The starting design was an antibody Fv, a paired heavy and light variable domain, set against a largely helical patch of the CI repressor from Acetobacter. The structures and binding effects described here all came from computation rather than experiment, and they may be mistaken.

Target sequence: MKEAVVDRAIKLAGGPTELARRLNIKAPSIHSWRKIPPKRVLAVAEITGIAPWELRPDLYPTPKTLTGTLLADPQIQIEGELA

Starting design: VH: EVQLVQSGAEVKKPGASVKVSCKASGYTFTSYIIYWVRQAPGQGLEWIGEIYPPNGNTNFNEKFKSRATLTVDTSTSTAYLELSSLRSEDTAVYYCARSPAMAYWGQGTLVTVSS VL: DIQMTQSPSSLSASVGDRVTITCKASQNVKEYVAWFQQKPGKAPKGLIYSADILRSGVPSRFSGSGSGTDFTLTISSLQPEDFATYYCQQSWSEYKTFGQGTKVEIK

Binder residues carry the prefix H: for the heavy chain or L: for the light chain, and residues without a prefix belong to the target. Numbering runs sequentially along each chain and follows no antibody scheme.

The heavy chain faced Glu18, Arg21 and Arg22 on one target helix. H:Ile33 lay against all three, H:Tyr35 hydrogen-bonded to Glu18, H:Glu50 formed a salt bridge with Arg21, and H:Tyr52 covered both arginines. The light chain took the preceding stretch, where L:Tyr32 rested on Ile10 and the Gly14–Gly15–Pro16 turn. Its CDR-L2 loop gathered around Lys11, with L:Asp52 supplying a salt bridge, while CDR-L3 made backbone hydrogen bonds to Thr17. This design served as the current lead until a variant improved on it.

The first design combined H:Y52E with L:S93E and was computed to be strongly unfavorable. H:Tyr52, in CDR-H2, had rested against Arg21 and Arg22 and hydrogen-bonded to the Arg22 backbone, while L:Ser93 had bonded to Thr17 through its main chain. The variant could not be placed reliably on the target. Glutamate might seem a natural partner for arginines, but it lacks the broad face of a ring. That loss may have mattered, although the two mutations could not be separated.

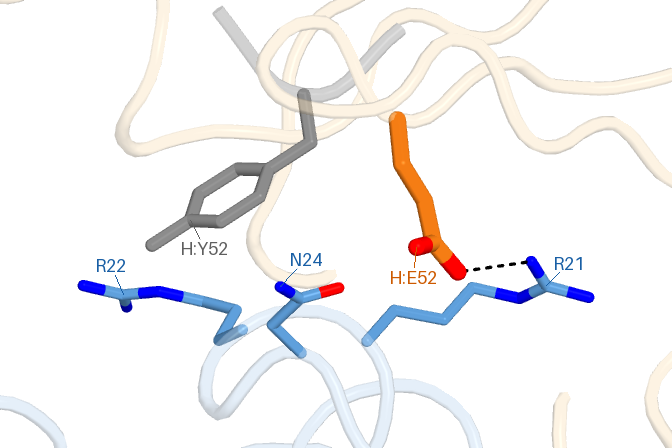
The H:Y52E site near Arg21, Arg22 and Asn24, with the old side chain in gray, the new one in orange and target residues in blue. Each close-up shows one of several predicted models, with close polar atoms joined by dashes; the description keeps to bonds found in a majority of the models.

L:S50G, made alone, also came out as strongly unfavorable in the computation. This CDR-L2 serine had touched Lys11 and hydrogen-bonded to its backbone, and with glycine no dependable binding arrangement emerged. Glycine removes the hydroxyl and makes a loop more flexible, so the small serine probably helped hold CDR-L2 against the target.

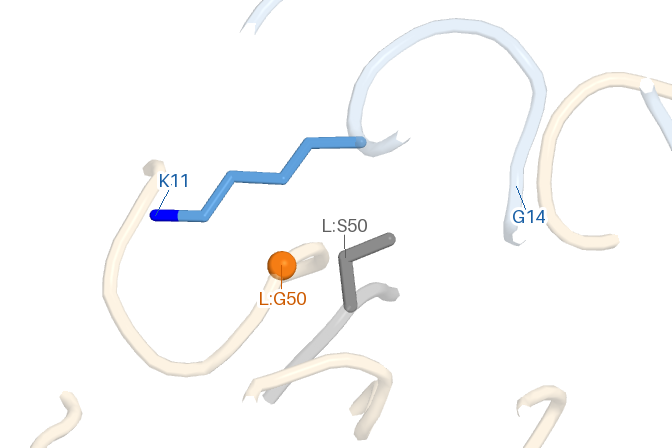
L:S50G beside Lys11 and Gly14.

The computed effect of L:K96R was unfavorable. The CDR-L3 lysine had only grazed Thr17. Arginine made a hydrogen bond to that residue, but it also brought its positive charge close to Arg21. The repulsion plausibly outweighed the new bond, a reminder to check the charges surrounding any added contact.

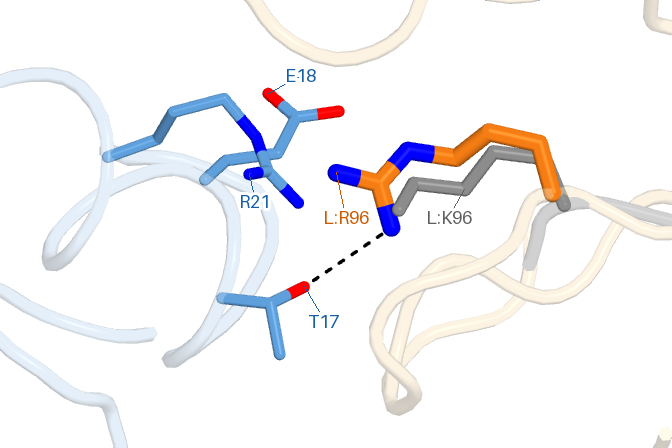
L:K96R with Thr17, Glu18 and Arg21.

Together, L:S91N and L:W92Y were computed to be favorable, and this design became the current lead. At L:91, in CDR-L3, asparagine kept the serine's hydrogen bond to the Gly14 backbone. It gave up a main-chain bond to Thr17 but reached Glu18, lying against it and hydrogen-bonding to it. An amide suits such a spot because it can donate to both a backbone carbonyl and a carboxylate. At L:92, tyrosine preserved the tryptophan's contacts with Pro16 and His31 and its main-chain bond to Thr17. The link to Glu18 offered a possible explanation, but neither mutation was tried alone.

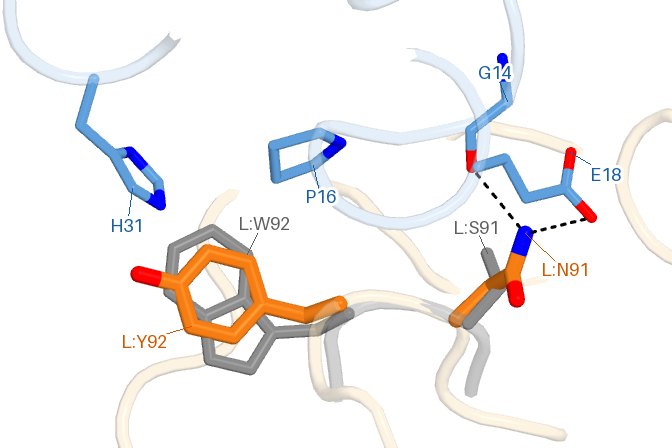
L:S91N and L:W92Y among Gly14, Pro16, Glu18 and His31.

With both mutations carried forward, adding H:I33V and H:T58N was computed to be unfavorable. The CDR-H1 isoleucine had spanned Glu18, Arg21 and Arg22, whereas valine, one carbon smaller, reached only Arg21. At H:58, threonine and asparagine alike merely brushed Arg21. The contacts therefore pointed toward thinner packing at H:33, without proving it responsible.

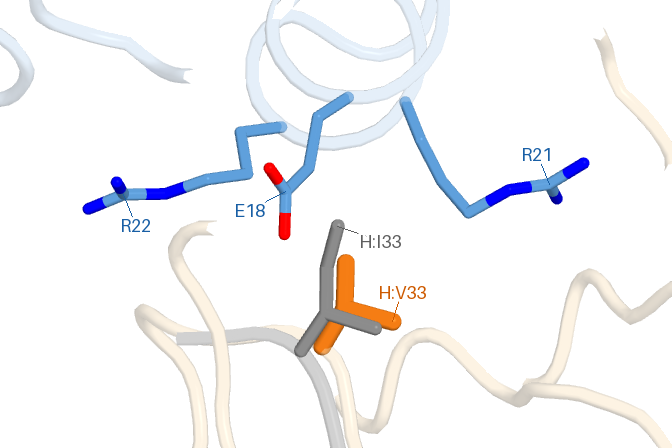
H:I33V facing Glu18, Arg21 and Arg22.

A design carrying H:I33F and L:Y32H was strongly unfavorable by computation. In the current lead, H:Ile33 fitted against Glu18 and the two arginines, and L:Tyr32 of CDR-L1 covered Ile10, Lys11, Gly15 and Pro16. The variant had no trustworthy placement. Phenylalanine may have been too bulky for the first site, or histidine too small and polar for the second, or both.

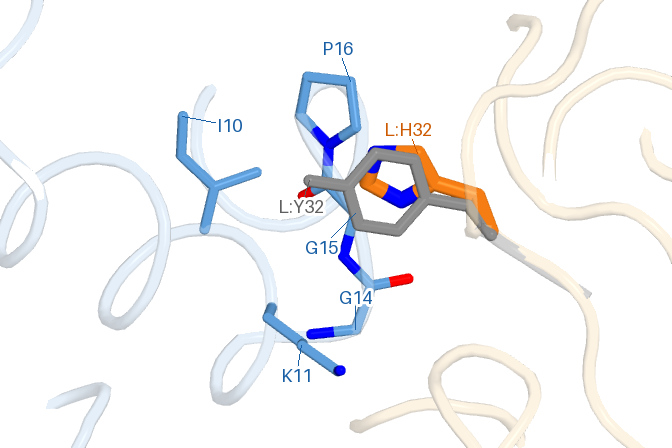
L:Y32H laid onto the earlier design's pose, with Ile10, Lys11, Gly14, Gly15 and Pro16.

H:T58F was computed to be essentially neutral, so the current lead stayed. Phenylalanine had the same marginal contact with Arg21 as threonine. This CDR-H2 position seemed to lie at the rim of the interface, where a larger side chain found little to touch.

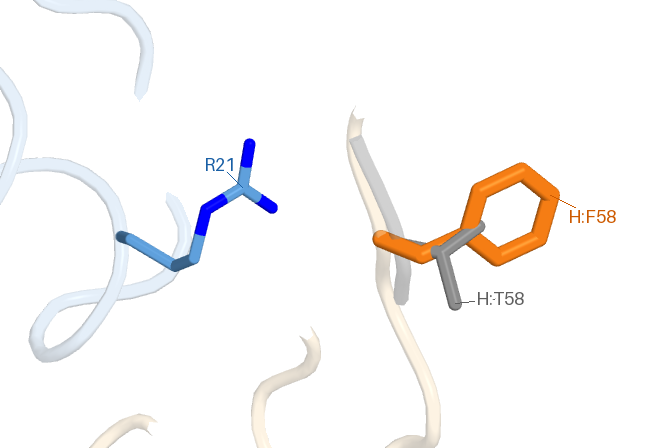
H:T58F near Arg21.

Pairing H:Y35R with L:Y32H gave a strongly unfavorable computed result. H:Tyr35 had both touched and hydrogen-bonded to Glu18, and L:Tyr32 had covered the turn. Arginine could in principle pair with Glu18, but the complex was too uncertain to show any such contact. Since L:Y32H had also appeared in another poor design, this result said little about H:35 itself.

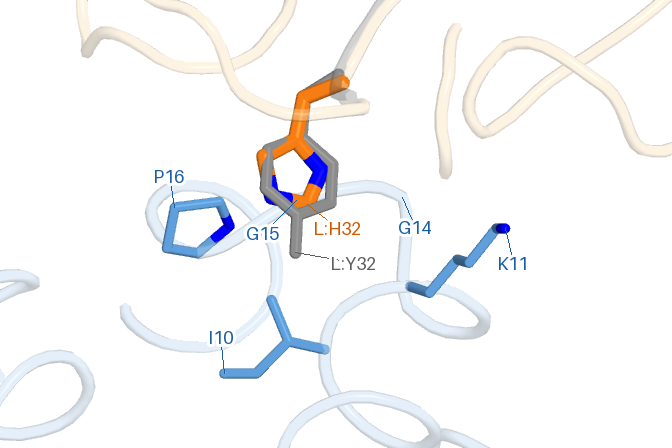
L:Y32H superimposed on the earlier design's pose, alongside Ile10, Lys11, Gly14, Gly15 and Pro16.

On its own, L:Y32R was computed to be strongly unfavorable. The tyrosine's contacts with Ile10, Lys11, Gly15 and Pro16 gave way to a model with no settled position on the target. Here the effect belonged to a single mutation. Glycine and proline offer a shallow surface on which an aromatic ring can lie, and a flexible, positive side chain probably fitted it poorly, especially next to Lys11.

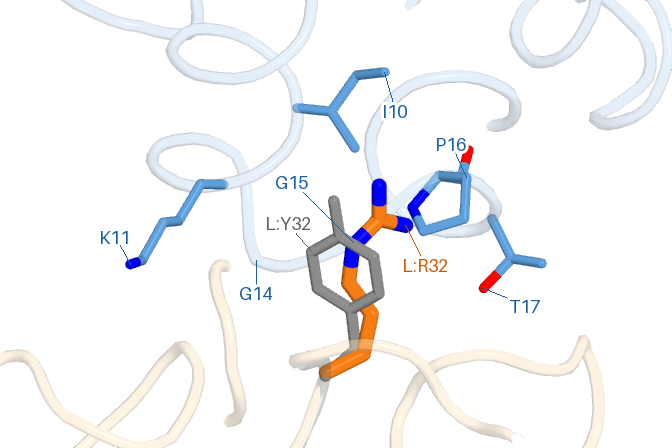
L:Y32R laid onto the earlier design's pose, with Ile10, Lys11 and Gly14 through Thr17.

For L:Y32L with L:I53G, the computation was again strongly unfavorable. The binder adopted a different pose, in which leucine touched Glu54 instead of the turn. Glycine at L:53 made no lasting contact, where isoleucine had leaned on Lys11. Either loss could have dislodged the light chain, but the result was consistent with L:32 needing tyrosine's large, flat side chain and not just a nonpolar one.

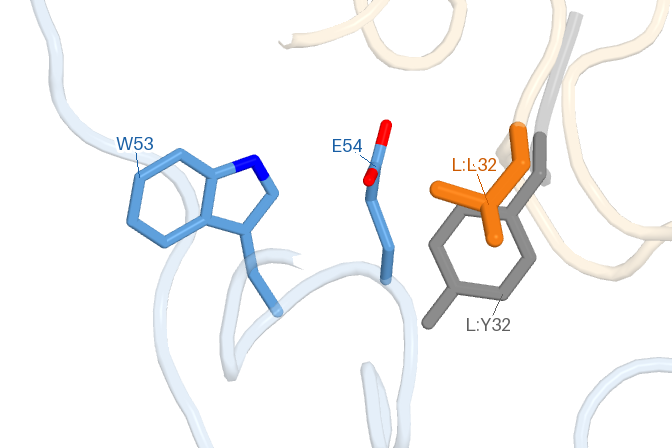
L:Y32L near Trp53 and Glu54, with the old binder laid onto the new pose.

H:Y32H was computed to be favorable and joined the two CDR-L3 mutations in the current lead. This tyrosine, in CDR-H1, had rested against Arg22, and histidine did the same. A ring thus remained beside the arginine, now smaller and more polar. The gain belonged to this one mutation, but the contacts did not explain it.

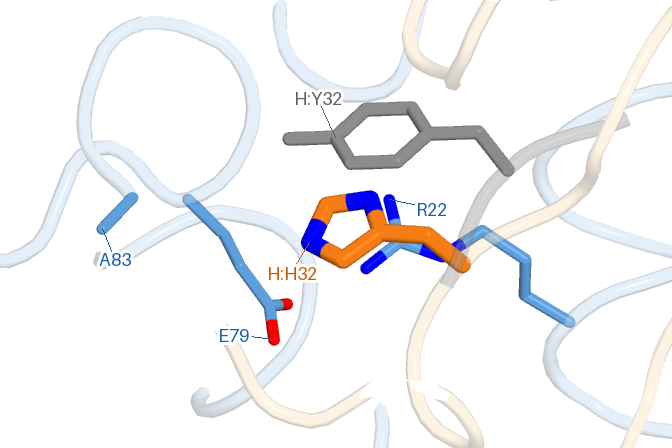
H:Y32H with Arg22, Glu79 and Ala83.

Adding H:R98M and L:N91G to that design was computed to be unfavorable. Neither arginine nor methionine at H:98 made persistent contact with the target. Glycine at L:91 lost the asparagine's hydrogen bonds to Gly14 and Glu18 and bonded to Thr17 through its main chain instead. The pose shifted, and a hydrogen bond that L:Lys96 made to Thr17 in the current lead disappeared. Removing the L:91 side chain may have loosened CDR-L3, though H:R98M could have acted indirectly by reshaping CDR-H3.

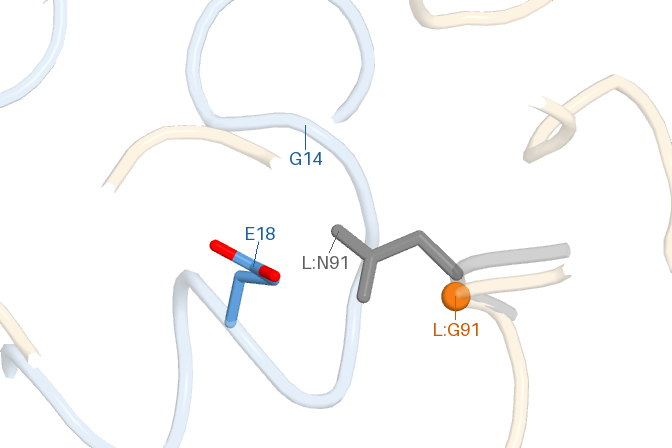
L:N91G beside Gly14 and Glu18.

The combination of H:S31R and L:N91T made little computed difference and was not kept. Arginine at H:31 retained the main-chain bond to Arg22 and reached out to form a salt bridge with Glu46. Threonine at L:91 held on to the Gly14 backbone but lost the bond to Glu18. A gain and a loss may have cancelled, or both may have been minor. Either way, the Glu18 bond from L:91 was not indispensable in this setting.

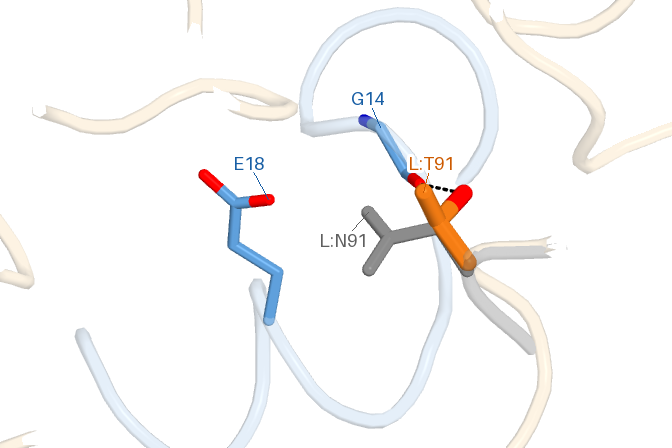
L:N91T next to Gly14 and Glu18.

H:P100M with L:Y92F turned out strongly unfavorable in the computation. The CDR-H3 proline had only skimmed Ala13 and Glu18, and methionine settled against Ala13. Phenylalanine at L:92 still touched Pro16 but lost His31 and the main-chain bond to Thr17. The bonds from L:Asn91 to Glu18 and from L:Lys96 to Thr17 vanished too. Much of the CDR-L3 network had come apart, perhaps through loss of the tyrosine hydroxyl, perhaps through loss of proline's restraint on the neighboring loop.

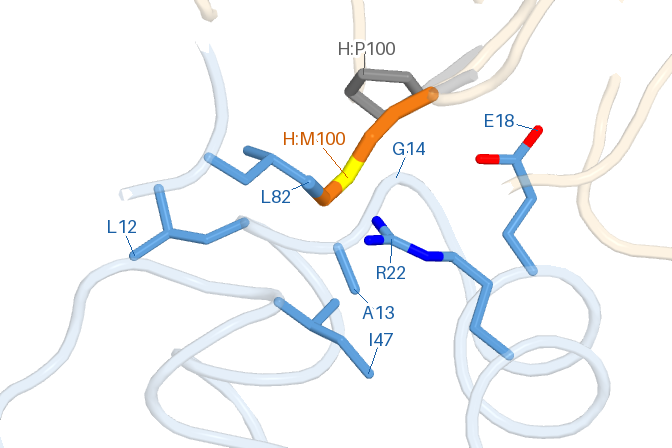
H:P100M among Leu12, Ala13, Gly14, Glu18, Arg22, Ile47 and Leu82.

Introducing H:P100R and L:E94M was computed to be unfavorable. Arginine reached much further than proline, touching Leu12 and Ala13 and hydrogen-bonding to the backbones of Leu12 and Ile47, but its charge sat close to Arg22. Methionine at L:94 kept only a trace of the glutamate's contact with Thr17. Repulsion, a looser CDR-H3 or the weakened Thr17 contact could each have contributed. Both replacements for H:Pro100 had added local contacts without yielding a better design.

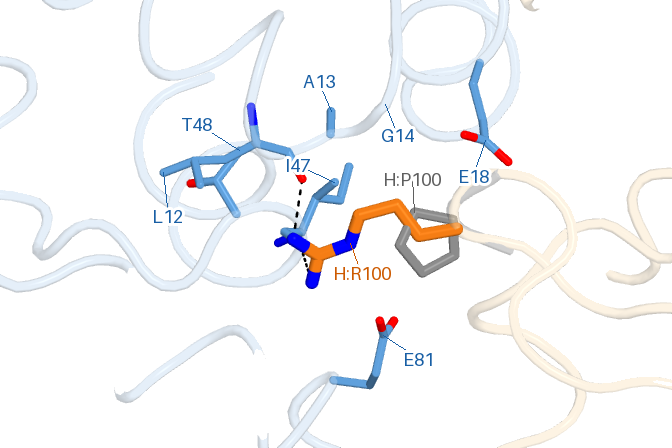
H:P100R with Leu12, Ala13, Gly14, Glu18, Ile47, Thr48 and Glu81.

H:Y52F was neither favorable nor unfavorable to any clear degree in the computation, and tyrosine was retained. Phenylalanine still lay against Arg21 and Arg22, although the hydrogen bond to the Arg22 backbone was gone and L:Tyr92 no longer touched His31. This suggested that the ring did most of the work at H:52, and that the His31 contact could be spared.

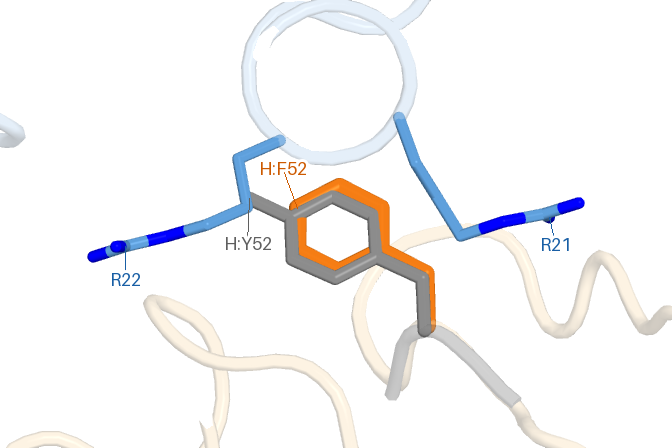
H:Y52F against Arg21 and Arg22.

The computed effect of H:N59D was likewise about neutral. The CDR-H2 asparagine had hardly reached Arg21, and aspartate formed a salt bridge with it, while L:Lys96 lost its bond to Thr17. Arg21 already had a partner in H:Glu50, so a further acid may have added too little to outweigh that loss. The current lead was unchanged.

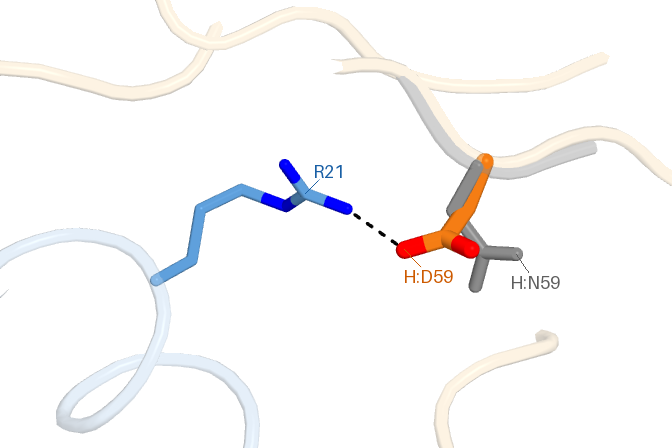
H:N59D beside Arg21.

H:Y52N combined with L:N91D was computed to be strongly unfavorable. Asparagine at H:52 lost the contacts with both arginines and only grazed Asn24. Aspartate at L:91 lost the bonds to Gly14 and Glu18, made a main-chain bond to Thr17, and placed a negative charge near Glu18. Aspartate resembles asparagine in shape but normally cannot donate side-chain hydrogen bonds. Both mutations thus had plausible costs, and their shares could not be assigned.

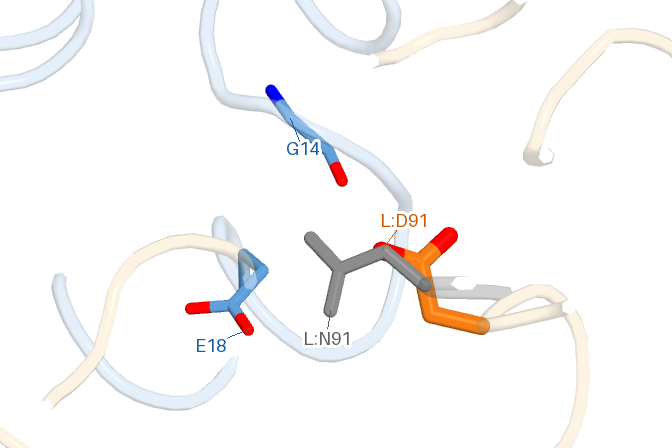
L:N91D near Gly14 and Glu18.

The best design overall carried H:Y32H, L:S91N and L:W92Y. It was computed to be much more favorable than the starting design, with an interface modelled at moderate confidence.

Final design: VH: EVQLVQSGAEVKKPGASVKVSCKASGYTFTSHIIYWVRQAPGQGLEWIGEIYPPNGNTNFNEKFKSRATLTVDTSTSTAYLELSSLRSEDTAVYYCARSPAMAYWGQGTLVTVSS VL: DIQMTQSPSSLSASVGDRVTITCKASQNVKEYVAWFQQKPGKAPKGLIYSADILRSGVPSRFSGSGSGTDFTLTISSLQPEDFATYYCQQNYSEYKTFGQGTKVEIK

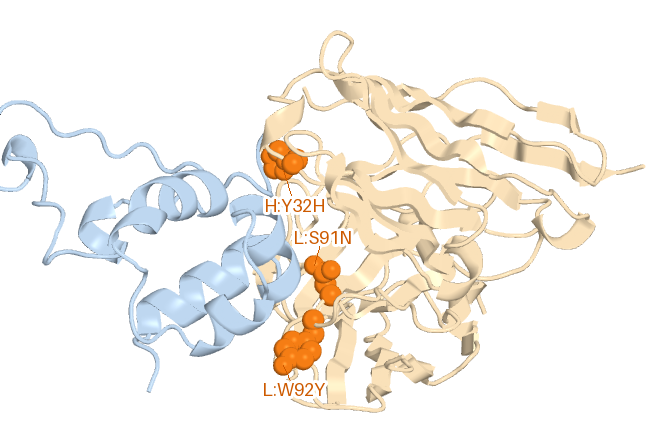
The whole final complex, with the target in pale blue, the binder in pale orange and the side chains that differ from the start as orange spheres.

On the light chain, the predictions favored a tyrosine at L:32 to cover Ile10 and the glycine–proline turn, and a serine at L:50 to hold the Lys11 backbone, accompanied by L:Asp52 and L:Ile53. At L:91 they favored a neutral hydrogen-bond donor, with asparagine reaching both Gly14 and Glu18. Beside it, tyrosine at L:92 lay on Pro16 while the CDR-L3 main chain held Thr17.

On the heavy chain, the predictions favored isoleucine at H:33 across Glu18, Arg21 and Arg22, an aromatic ring at H:52 over the arginines, and histidine at H:32. H:Tyr35 and H:Glu50 remained the polar partners of Glu18 and Arg21, and proline stayed at H:100.

The clearest changes to avoid were arginine at L:32 or L:96 and glycine at L:50. The paired mutations argued more tentatively against resizing H:33, removing the ring at H:52, and placing an acid near Glu18 or a positive charge near Arg22. Extra bulk or salt bridges at the rim brought no clear predicted gain, so the predictions favored preserving the close fit from Lys11 to Arg22 over adding contacts around it.